Mutational analysis of an antibody Fv designed against ribosomal protein uS8

The target is small ribosomal subunit protein uS8 from the Patescibacteria group.

Target sequence: MTDPISDMIIRIKNAAMAGNDVVSMPQSKIKVAIADKLKQRGVVSDIASRGKNVGKTLELTLARDEKGTYKFIDVRRVSKPGCRVYFSAHDIRPIMGGTGTLLISTPKGILFGHEARQEGVGGEPLFEIW

Starting Fv, with each chain numbered sequentially: VH: QVQLVESGGGLVKPGGSLRLSCVSSGFNLLISGMSWVRQAPGGGLEWVANIVDPDDDGYYVDSVKGRFTSSRDNTKNSLFLQLNSLRAEDTGIYYCTRQYLTEDNWGQGTLVTVSS VL: DVVLTQSPLSLPVILGQPASISCRSSQSLLNSAGITNLNWFQQRPGQSPRRLIYKVSNRDSGVPERFSGSGSGTDFTLEISRVEAEDVGIYYCMQERGFYWTFGQGTKVEIK

A model of the two together, with the target as the first chain:
């Protein structure tokens, strides 16, 4: 696995397409951090860790609205291991007219695009979700 | 309610190693940017490192690159700084800090002394 | 590399009088988003640093109004309108650029 963030995104997209609310993947620190941000956004309703010590499984429960619709349409990977990208605070723009968001790794941690703009920091854009 | 508490300082000979700890509470360490700042005896503040991504080492001042590395243990709400190949010039009080527009958090520091 | 130079390095003051500290940057601190991440910190004797001012002129919560910051580009100033005994300590300017920080050398404020 050469891009664990892409793998996570693909698993989330595939689960949503199949109507499966629970998404499982091998746990890692970056995936838990991303999951926490997705929960803050309302895309994920619950996060659980299964197993012991080595080889833990991360389980995400995808959130639905009252009509049963998932809280996102699509996800797009931005910076990849083979093609790293840096955004300045200026480069951060609204996603899908403001209905989406960017997740970006910055000197101040993993932030949403609007948080990075407020802090005046740039960083490595991970992915966009809308 | 945010707290940062450093520990792990001590007396060590040149070329030795120490592992500093920063135990945190009141915020989500996993998604937060954390920094290390040191202060030599009678001297000013010097930025040491910005630790931004759980999976990456972070960014370091040139004088410590390749000698200092950081890591996190989220189950202990702890940030670590591994100090290797220590030199006399690394002597000082080491602070962990968290700097946001609405958040200015510092620990009380831990003293590192590098001397024969 | 950004270098911050503070002036003066030692500032003896009289209680109730104004004090002014200068910070000069070797490069403009205005980023492409129109933001200047220049901060001021206070370190009282025996204490950890405390931020007073962020983004040039914004006072942190709980910082007295006698502290003010100003400046642009390469030249910045911290002013204390009426020095009080609790203001004794060392003051630092600090900049954030990309993933790197720089501190000034510090200015020691002490009562005459």
């Amino acid at each position: 696995m050469t891009d664990p963030i892409s793998d996570m995104i693909i698993r989330i997209k595939n689960a949503a397409m199949a109507g499966n609310d629970v998404v499982s993947m091998p746990q890692s620190k970056i995936k838990v951090a991303i999951a926490d941000k997705l929960k803050q956004r309302g895309v994920v309703s619950d996060i659980a860790s299964r197993g012991k010590n080595v080889g833990k499984t991360l389980e995400l429960t995808l959130a639905r609205d009252e009509k049963g619709t998932y809280k996102f349409i699509d996800v797009r990977r931005v910076s990849k291991p083979g093609c790293r990208v840096y955004f300045s605070a200026h480069d951060i723009r609204p996603i899908m007219g403001g209905t989406g968001t960017l997740l970006i790794s910055t000197p101040k941690g993993i932030l949403f695009g609007h948080e990075a703009r407020q802090e005046g920091v740039g960083g490595e854009p991970l992915f966009e979700i809308w | 309610q945010v707290q940062l508490v450093e520990s792990g300082g001590g007396l060590v000979k040149p070329g030795g190693s120490l592992r500093l700890s920063c135990v945190s509470s009141g915020f989500n360490l996993l998604i937060s940017g954390m920094s290390w700042v040191r202060q030599a005896p009678g001297g000013g503040l010097e930025w040491v490192a910005n630790i931004v991504d759980p999976d990456d080492d972070g960014y370091y001042v040139d004088s410590v690159k390749g000698r200092f590395t950081s890591s996190r243990d989220n189950t202990k709400n702890s940030l670590f700084l591994q100090l290797n190949s220590l030199r006399a010039e690394d002597t000082g009080i080491y602070y962990c800090t968290r700097q946001y527009l609405t958040e200015d958090n510092w620990g009380q520091g831990t003293l590192v002394t590098v001397s024969s | 590399d950004v270098v911050l130079t503070q002036s003066p390095l030692s500032l003896p003051v009289i209680l109730g009088q104004p004090a002014s500290i200068s910070c000069r940057s070797s490069q403009s601190l205005l980023n492409s988003a129109g933001i200047t991440n220049l901060n001021w910190f206070q370190q009282r004797p025996g204490q950890s640093p405390r931020r007073l001012i962020y983004k040039v002129s914004n006072r942190d919560s709980g910082v007295p109004e006698r502290f003010s910051g100003s400046g642009s580009g390469t030249d910045f100033t911290l002013e204390i309108s009426r020095v009080e005994a609790e203001d004794v300590g060392i003051y630092y300017c600090m900049q954030e650029r990309g993933f790197y920080w720089t501190f000034g050398q510090g200015t020691k404020v002490e009562i005459k």

All structures and effects described here are computational predictions, and none has been checked in the laboratory.

Step 1 combines heavy S32D in CDR-H1 with light F99Y in CDR-L3, and the predicted effect is strongly negative. In the parent, the best design so far, heavy S32 grazes target K108 and G109, while light F99 rests against target Y86, T106 and P107. The mutations add a charge at one site and a hydroxyl at the other. The variant cannot be placed reliably on the target, and this step alone does not separate their effects.

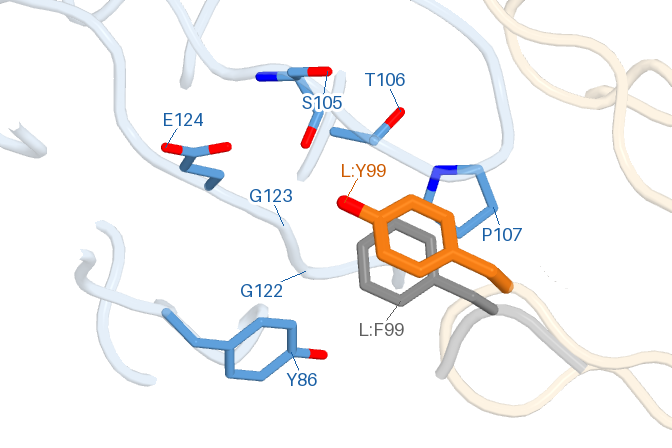
Light F99Y overlaid on the parent pose near target Y86, T106 and P107, with the old side chain in gray, the new one in orange and target residues in blue. Only one of the repeated predictions is pictured each time, with dashes for its possible hydrogen bonds; the text follows the consensus of the predictions, so the two can differ.

Step 2, heavy N28G in CDR-H1, is predicted to impair binding severely. The parent asparagine forms a hydrogen bond with target D36, and the variant has no dependable binding mode. Glycine cannot supply that side-chain bond and may also loosen the loop.

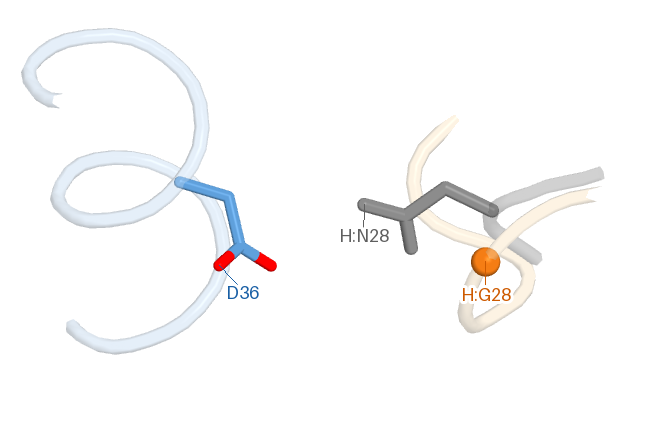
Heavy N28G overlaid on the parent pose beside target D36.

Step 3 pairs heavy N28V with heavy L30I and is far inferior by the score. These CDR-H1 residues meet a target helix, with heavy N28 bonding to target D36 and heavy L30 lying against target K29, V32 and A33. Valine lacks a polar side chain, and isoleucine branches closer to the backbone than leucine. Either could disturb the fit, but the variant's placement is too uncertain to tell.

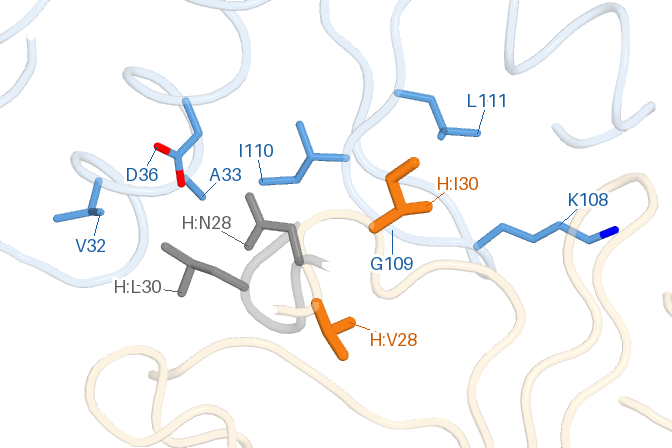
Heavy N28V and L30I overlaid on the parent pose near target V32, A33 and D36.

In step 4, heavy D53Y in CDR-H2 is predicted to be damaging. The aspartate makes only marginal contact with target I30 and S105. No reliable complex emerges with tyrosine, possibly because the ring needs more room than is available or because the aspartate helps shape the loop.

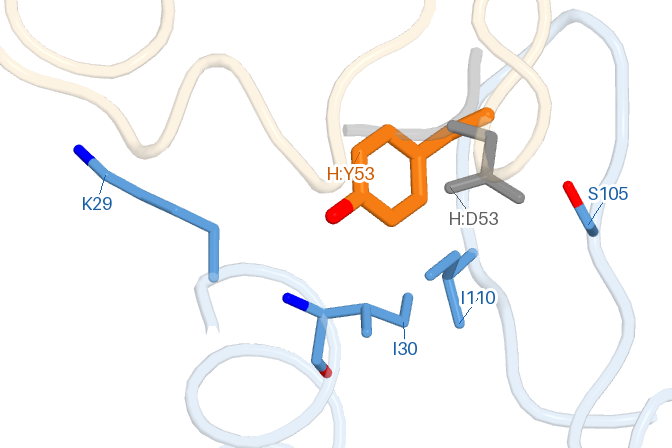
Heavy D53Y with target K29, I30, S105 and I110.

Step 5 introduces heavy P54V in the same loop, with a strongly negative predicted effect. The proline sits against target K29 and I110, whereas the variant's orientation is unresolved. Valine is also nonpolar, so the loss may reflect a need for the shape or backbone restraint of the proline ring.

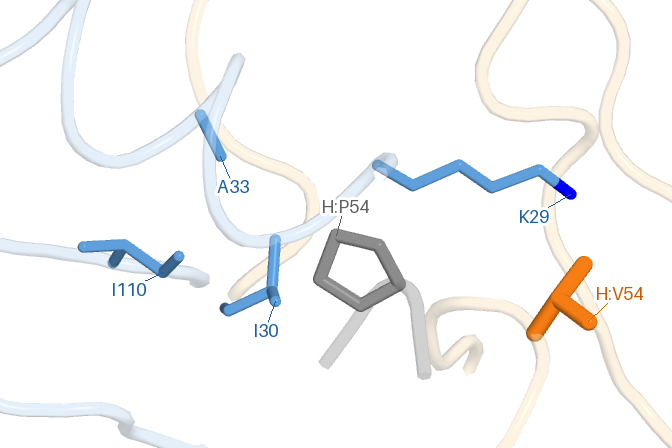
Heavy P54V overlaid on the parent pose among target K29, I30, A33 and I110.

Light N31F, in CDR-L1, is inferior by the score in step 6. The asparagine just reaches target G120, and the variant yields no trustworthy arrangement of the complex. A glycine in a target loop offers mostly backbone, which probably suits a small amide better than a phenyl ring.

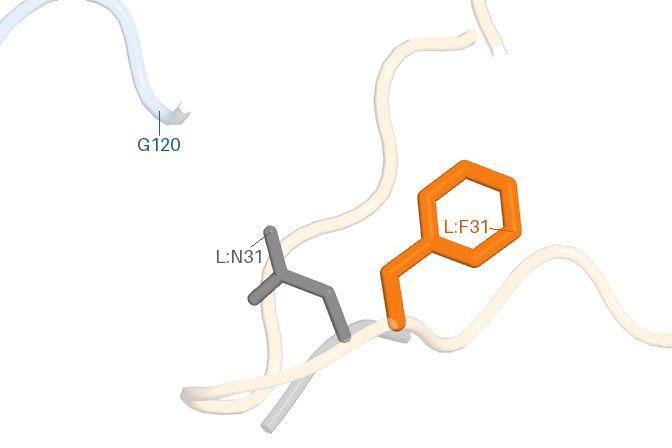
Light N31F beside target G120.

Step 7, light G98V in CDR-L3, is predicted to be highly damaging. The glycine lightly brushes target Y86 and P107, and the variant's contacts cannot be assigned with confidence. A branched side chain may crowd this spot or disfavor a backbone conformation open to glycine.

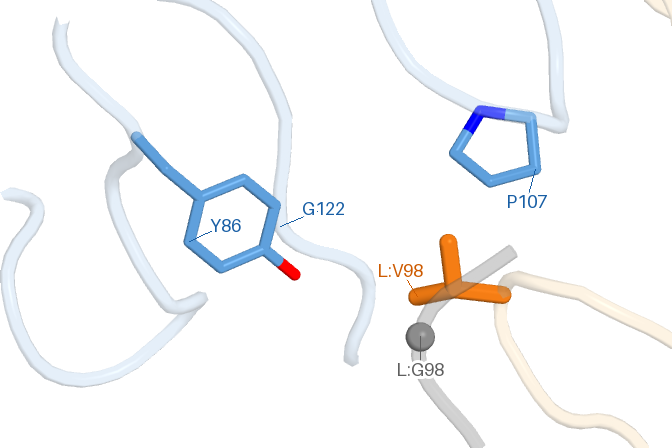
Light G98V with target Y86, P107 and G122.

Step 8 tests heavy D53F, which is far inferior by the score. As with tyrosine, the parent's slight contact with target I30 and S105 gives way to an uncertain pose. Both aromatic replacements fare poorly, suggesting that the position favors a small side chain, a negative charge or both.

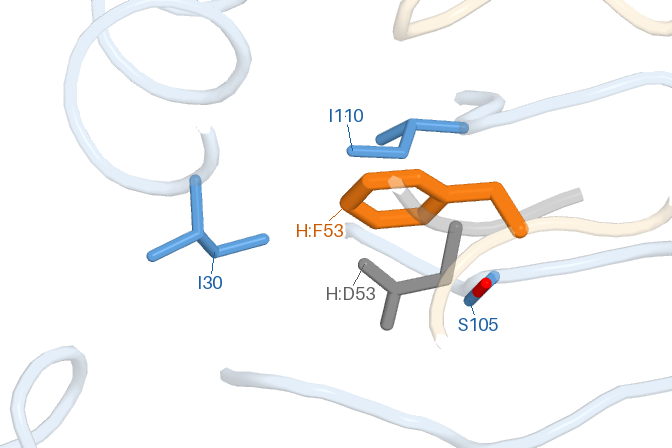
Heavy D53F with target I30, S105 and I110.

In step 9, heavy D55S in CDR-H2 and heavy Y100F in CDR-H3 are together predicted to impair binding greatly. In the parent, heavy D55 contacts target I30, while heavy Y100 lies against target K108 and E119 and forms a hydrogen bond with the K108 backbone. The mutations remove a carboxylate and the tyrosine hydroxyl. The variant has no well-defined pose, and neither change can be singled out.

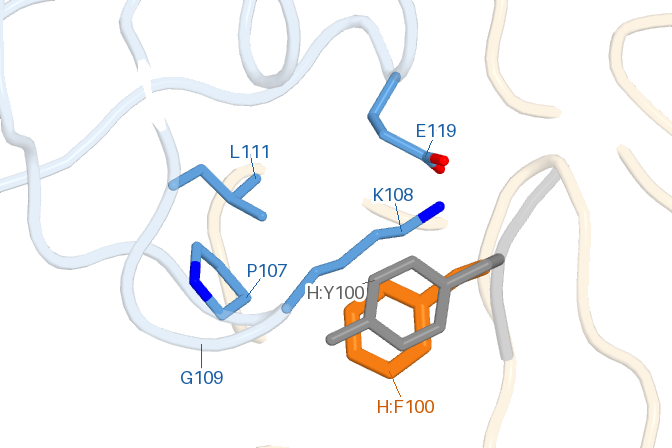
Heavy Y100F overlaid on the parent pose near target K108, G109, L111 and E119.

Step 10 joins heavy S32H to light F99Y, and the predicted effect is strongly negative. Histidine puts a ring where serine only skims target K108 and G109, and tyrosine adds polarity beside target Y86, T106 and P107. The complex is not modelled reliably, so the starting design remains the parent.

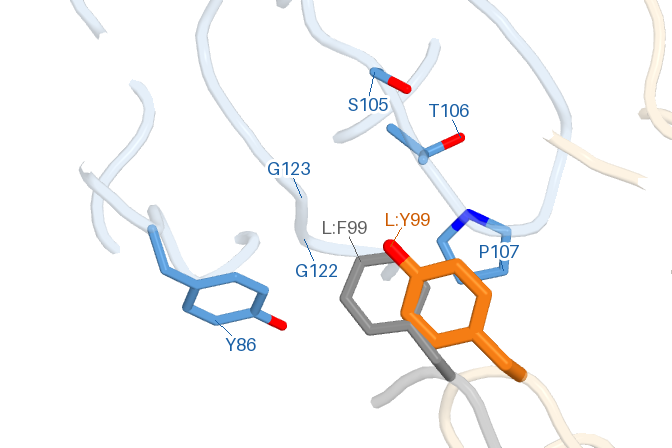
Light F99Y with target Y86, S105, T106 and P107.

Step 11 makes light F99Y alone, which is predicted to be advantageous and is carried forward. Tyrosine keeps the packing against target P107 but not against Y86 or T106, and heavy D55 loses its packing on target I30. These contacts do not explain the gain. The result does point to heavy S32D and S32H as the likely liabilities in steps 1 and 10, perhaps because little beyond serine fits beside target K108 and G109.

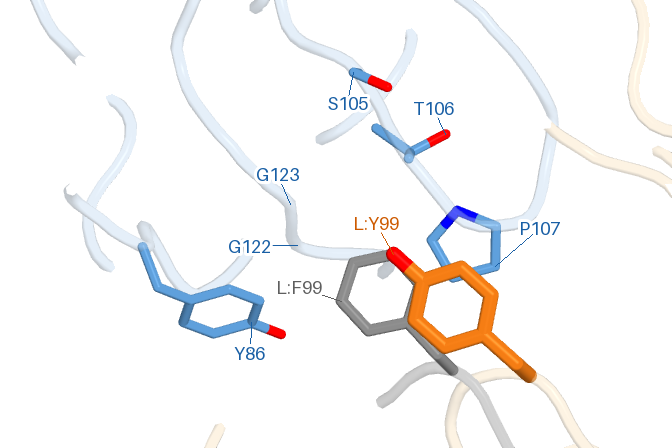
Light F99Y near target Y86, T106, P107 and G122.

Against the new parent, heavy D56R in CDR-H2 is inferior by the score in step 12. The aspartate scarcely contacts target K29, whereas arginine forms a salt bridge with target E124 but also approaches target R84. Elsewhere, heavy V52 and D55 gain packing on target T106 and I30, respectively, light N31 bonds to the target G120 backbone, and heavy P54 loses its packing on target I110. Repulsion between the two arginines may outweigh the added contacts.

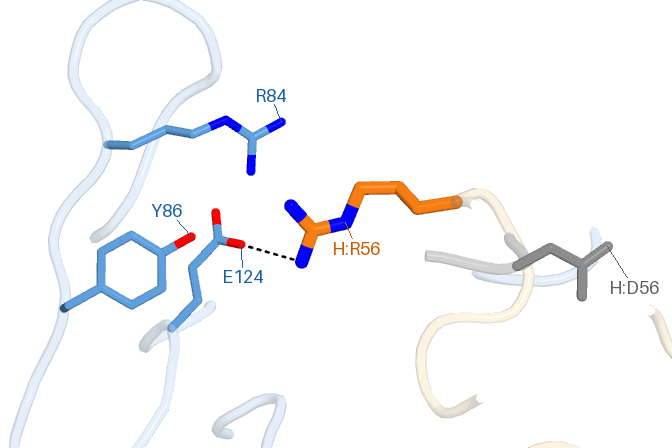
Heavy D56R with target R84, Y86 and E124, with the parent overlaid on the variant pose.

Step 13, heavy I31N in CDR-H1, is predicted to impair binding. Asparagine retains both the packing against target A33 and K37 and the main-chain hydrogen bond with target I110, and light N31 gains a bond to the target G120 backbone. The difference probably lies in chemistry: an amide is a poorer partner than isoleucine for an alanine methyl group and the aliphatic stem of a lysine.

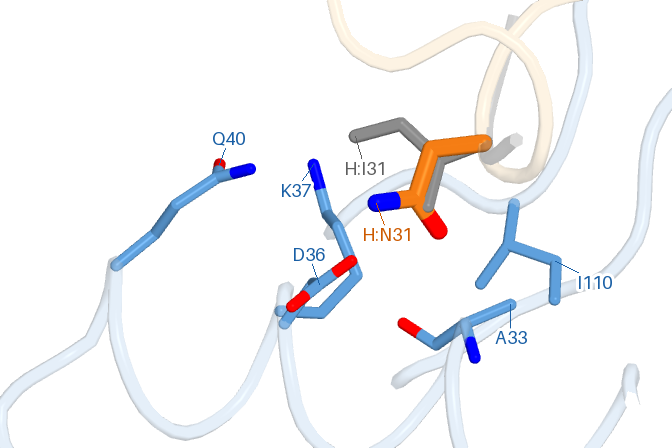
Heavy I31N with target A33, D36, K37 and I110.

Step 14 combines heavy G58I in CDR-H2 with light Y99F and is predicted to be highly damaging. Heavy G58 has no persistent target contact, light Y99 rests on target P107, and the variant cannot be positioned with confidence. The reversion undoes the change from step 11. Since the starting design has a defined interface with phenylalanine there, heavy G58I probably contributes too, perhaps by distorting its loop.

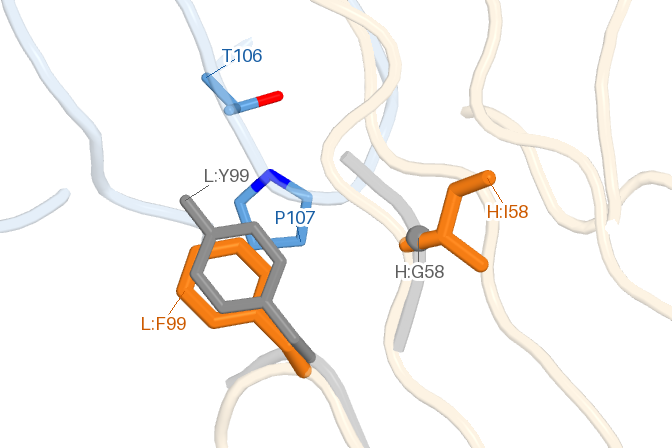
Light Y99F and heavy G58I overlaid on the parent pose, with target T106 and P107.

In step 15, the predicted effect of heavy D55N is strongly negative. The aspartate lies just within reach of target K29, while asparagine makes no consistent contact. Heavy I31 gains packing on target I110, and light N31 bonds to the target G120 backbone, so the contacts alone do not account for so large a loss. Because the two side chains are similar in size, lost attraction to the target lysine is a plausible cause.

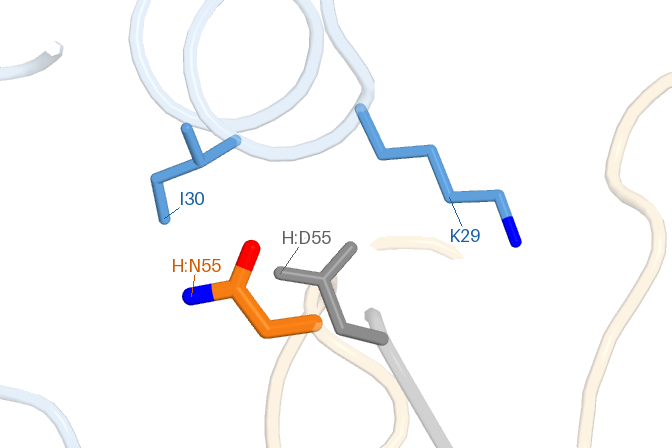
Heavy D55N beside target K29 and I30.

Step 16, light N37L in CDR-L1, is predicted to improve binding and becomes part of the parent. The asparagine bonds to the target G120 backbone in the starting design, but in the parent it only brushes target E119 and G120. Leucine lightly touches these and target V121. Heavy P54 also gains packing on target A33, while heavy L101 loses it on target Q118. A nonpolar side chain may suit this site better than an amide with no steady bond to the target.

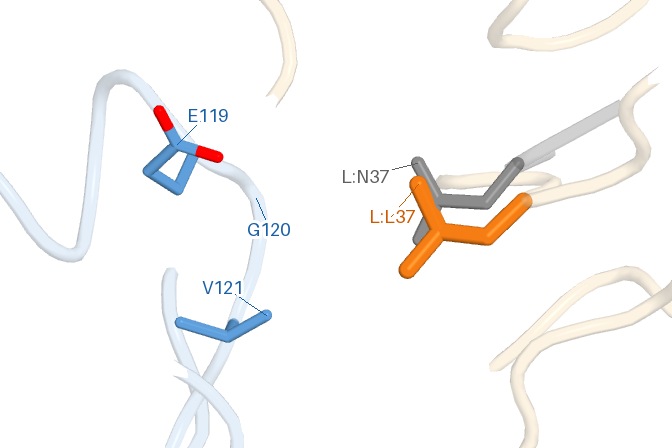
Light N37L with target E119, G120 and V121.

Step 17 pairs heavy D104E in CDR-H3 with light W101Y in CDR-L3; the variant is far superior by the score, and both mutations are kept. Neither acid at heavy position 104 has a lasting target contact, and the light-chain tyrosine grazes target P107, which the tryptophan does not steadily reach. Heavy V52 gains packing on target S105 and T106, as does heavy D55 on target K29. Meanwhile, heavy G33 loses its main-chain bond with target K108, and heavy P54 its packing on target A33 and I110. The benefit may come indirectly from a resettling of the loops, and it cannot be assigned to either mutation alone.

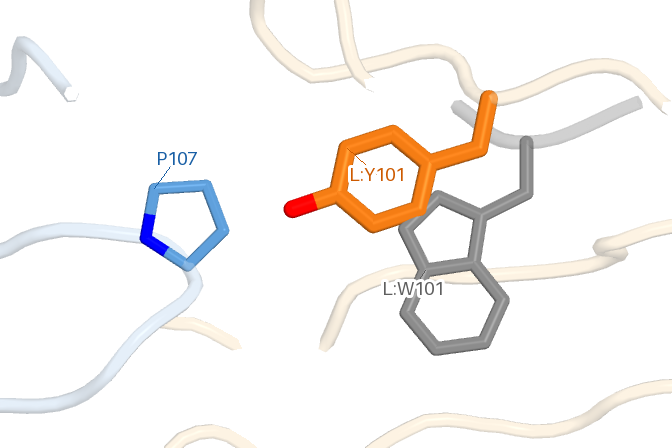
Light W101Y beside target P107.

The best design carries heavy D104E and light N37L, F99Y and W101Y. It is far superior to the starting design by the score, and its interface is modelled with confidence.

Final sequence: VH: QVQLVESGGGLVKPGGSLRLSCVSSGFNLLISGMSWVRQAPGGGLEWVANIVDPDDDGYYVDSVKGRFTSSRDNTKNSLFLQLNSLRAEDTGIYYCTRQYLTEENWGQGTLVTVSS VL: DVVLTQSPLSLPVILGQPASISCRSSQSLLNSAGITLLNWFQQRPGQSPRRLIYKVSNRDSGVPERFSGSGSGTDFTLEISRVEAEDVGIYYCMQERGYYYTFGQGTKVEIK

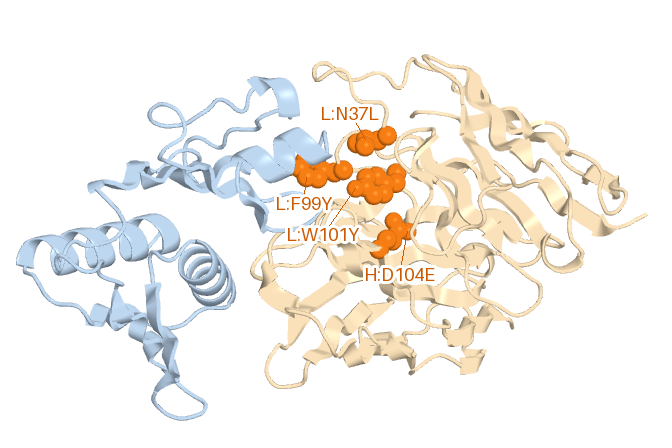
The final complex, with the target in pale blue, the Fv in pale orange and side chains that differ from the start as orange spheres.

The predictions favor a binder that covers two neighboring target surfaces. On the helix spanning target K29 to K37, heavy N28 supplies a polar partner for target D36, and heavy L30 and I31 supply aliphatic packing. CDR-H2 does best with proline at heavy position 54 and aspartates at 53, 55 and 56. In the final model, heavy D55 lies against target K29 and bonds to the target I30 backbone, and heavy D56 forms a salt bridge with target R84.

On the surface spanning target S105 to V121, heavy V52 and light Y99 cover target P107, light E96 and K55 pair with the opposite charges of target K108 and E119, and light N31 bonds to the target G120 backbone. Heavy I31 and L101 make main-chain bonds with target I110 and K108, respectively. Heavy Y100 links the two surfaces, resting on target G109 and L111 while bonding to target K37. Several of these binder positions are never varied, so their roles rest on the modelled contacts alone.

The favored changes are modest: tyrosine at light position 99, leucine at light position 37, and heavy E104 together with light Y101. The predictions argue against adding bulk at heavy S32, D53 and G58 or light N31 and G98, removing the amide of heavy N28, making heavy I31 polar, and neutralizing or reversing the acidic charges of CDR-H2.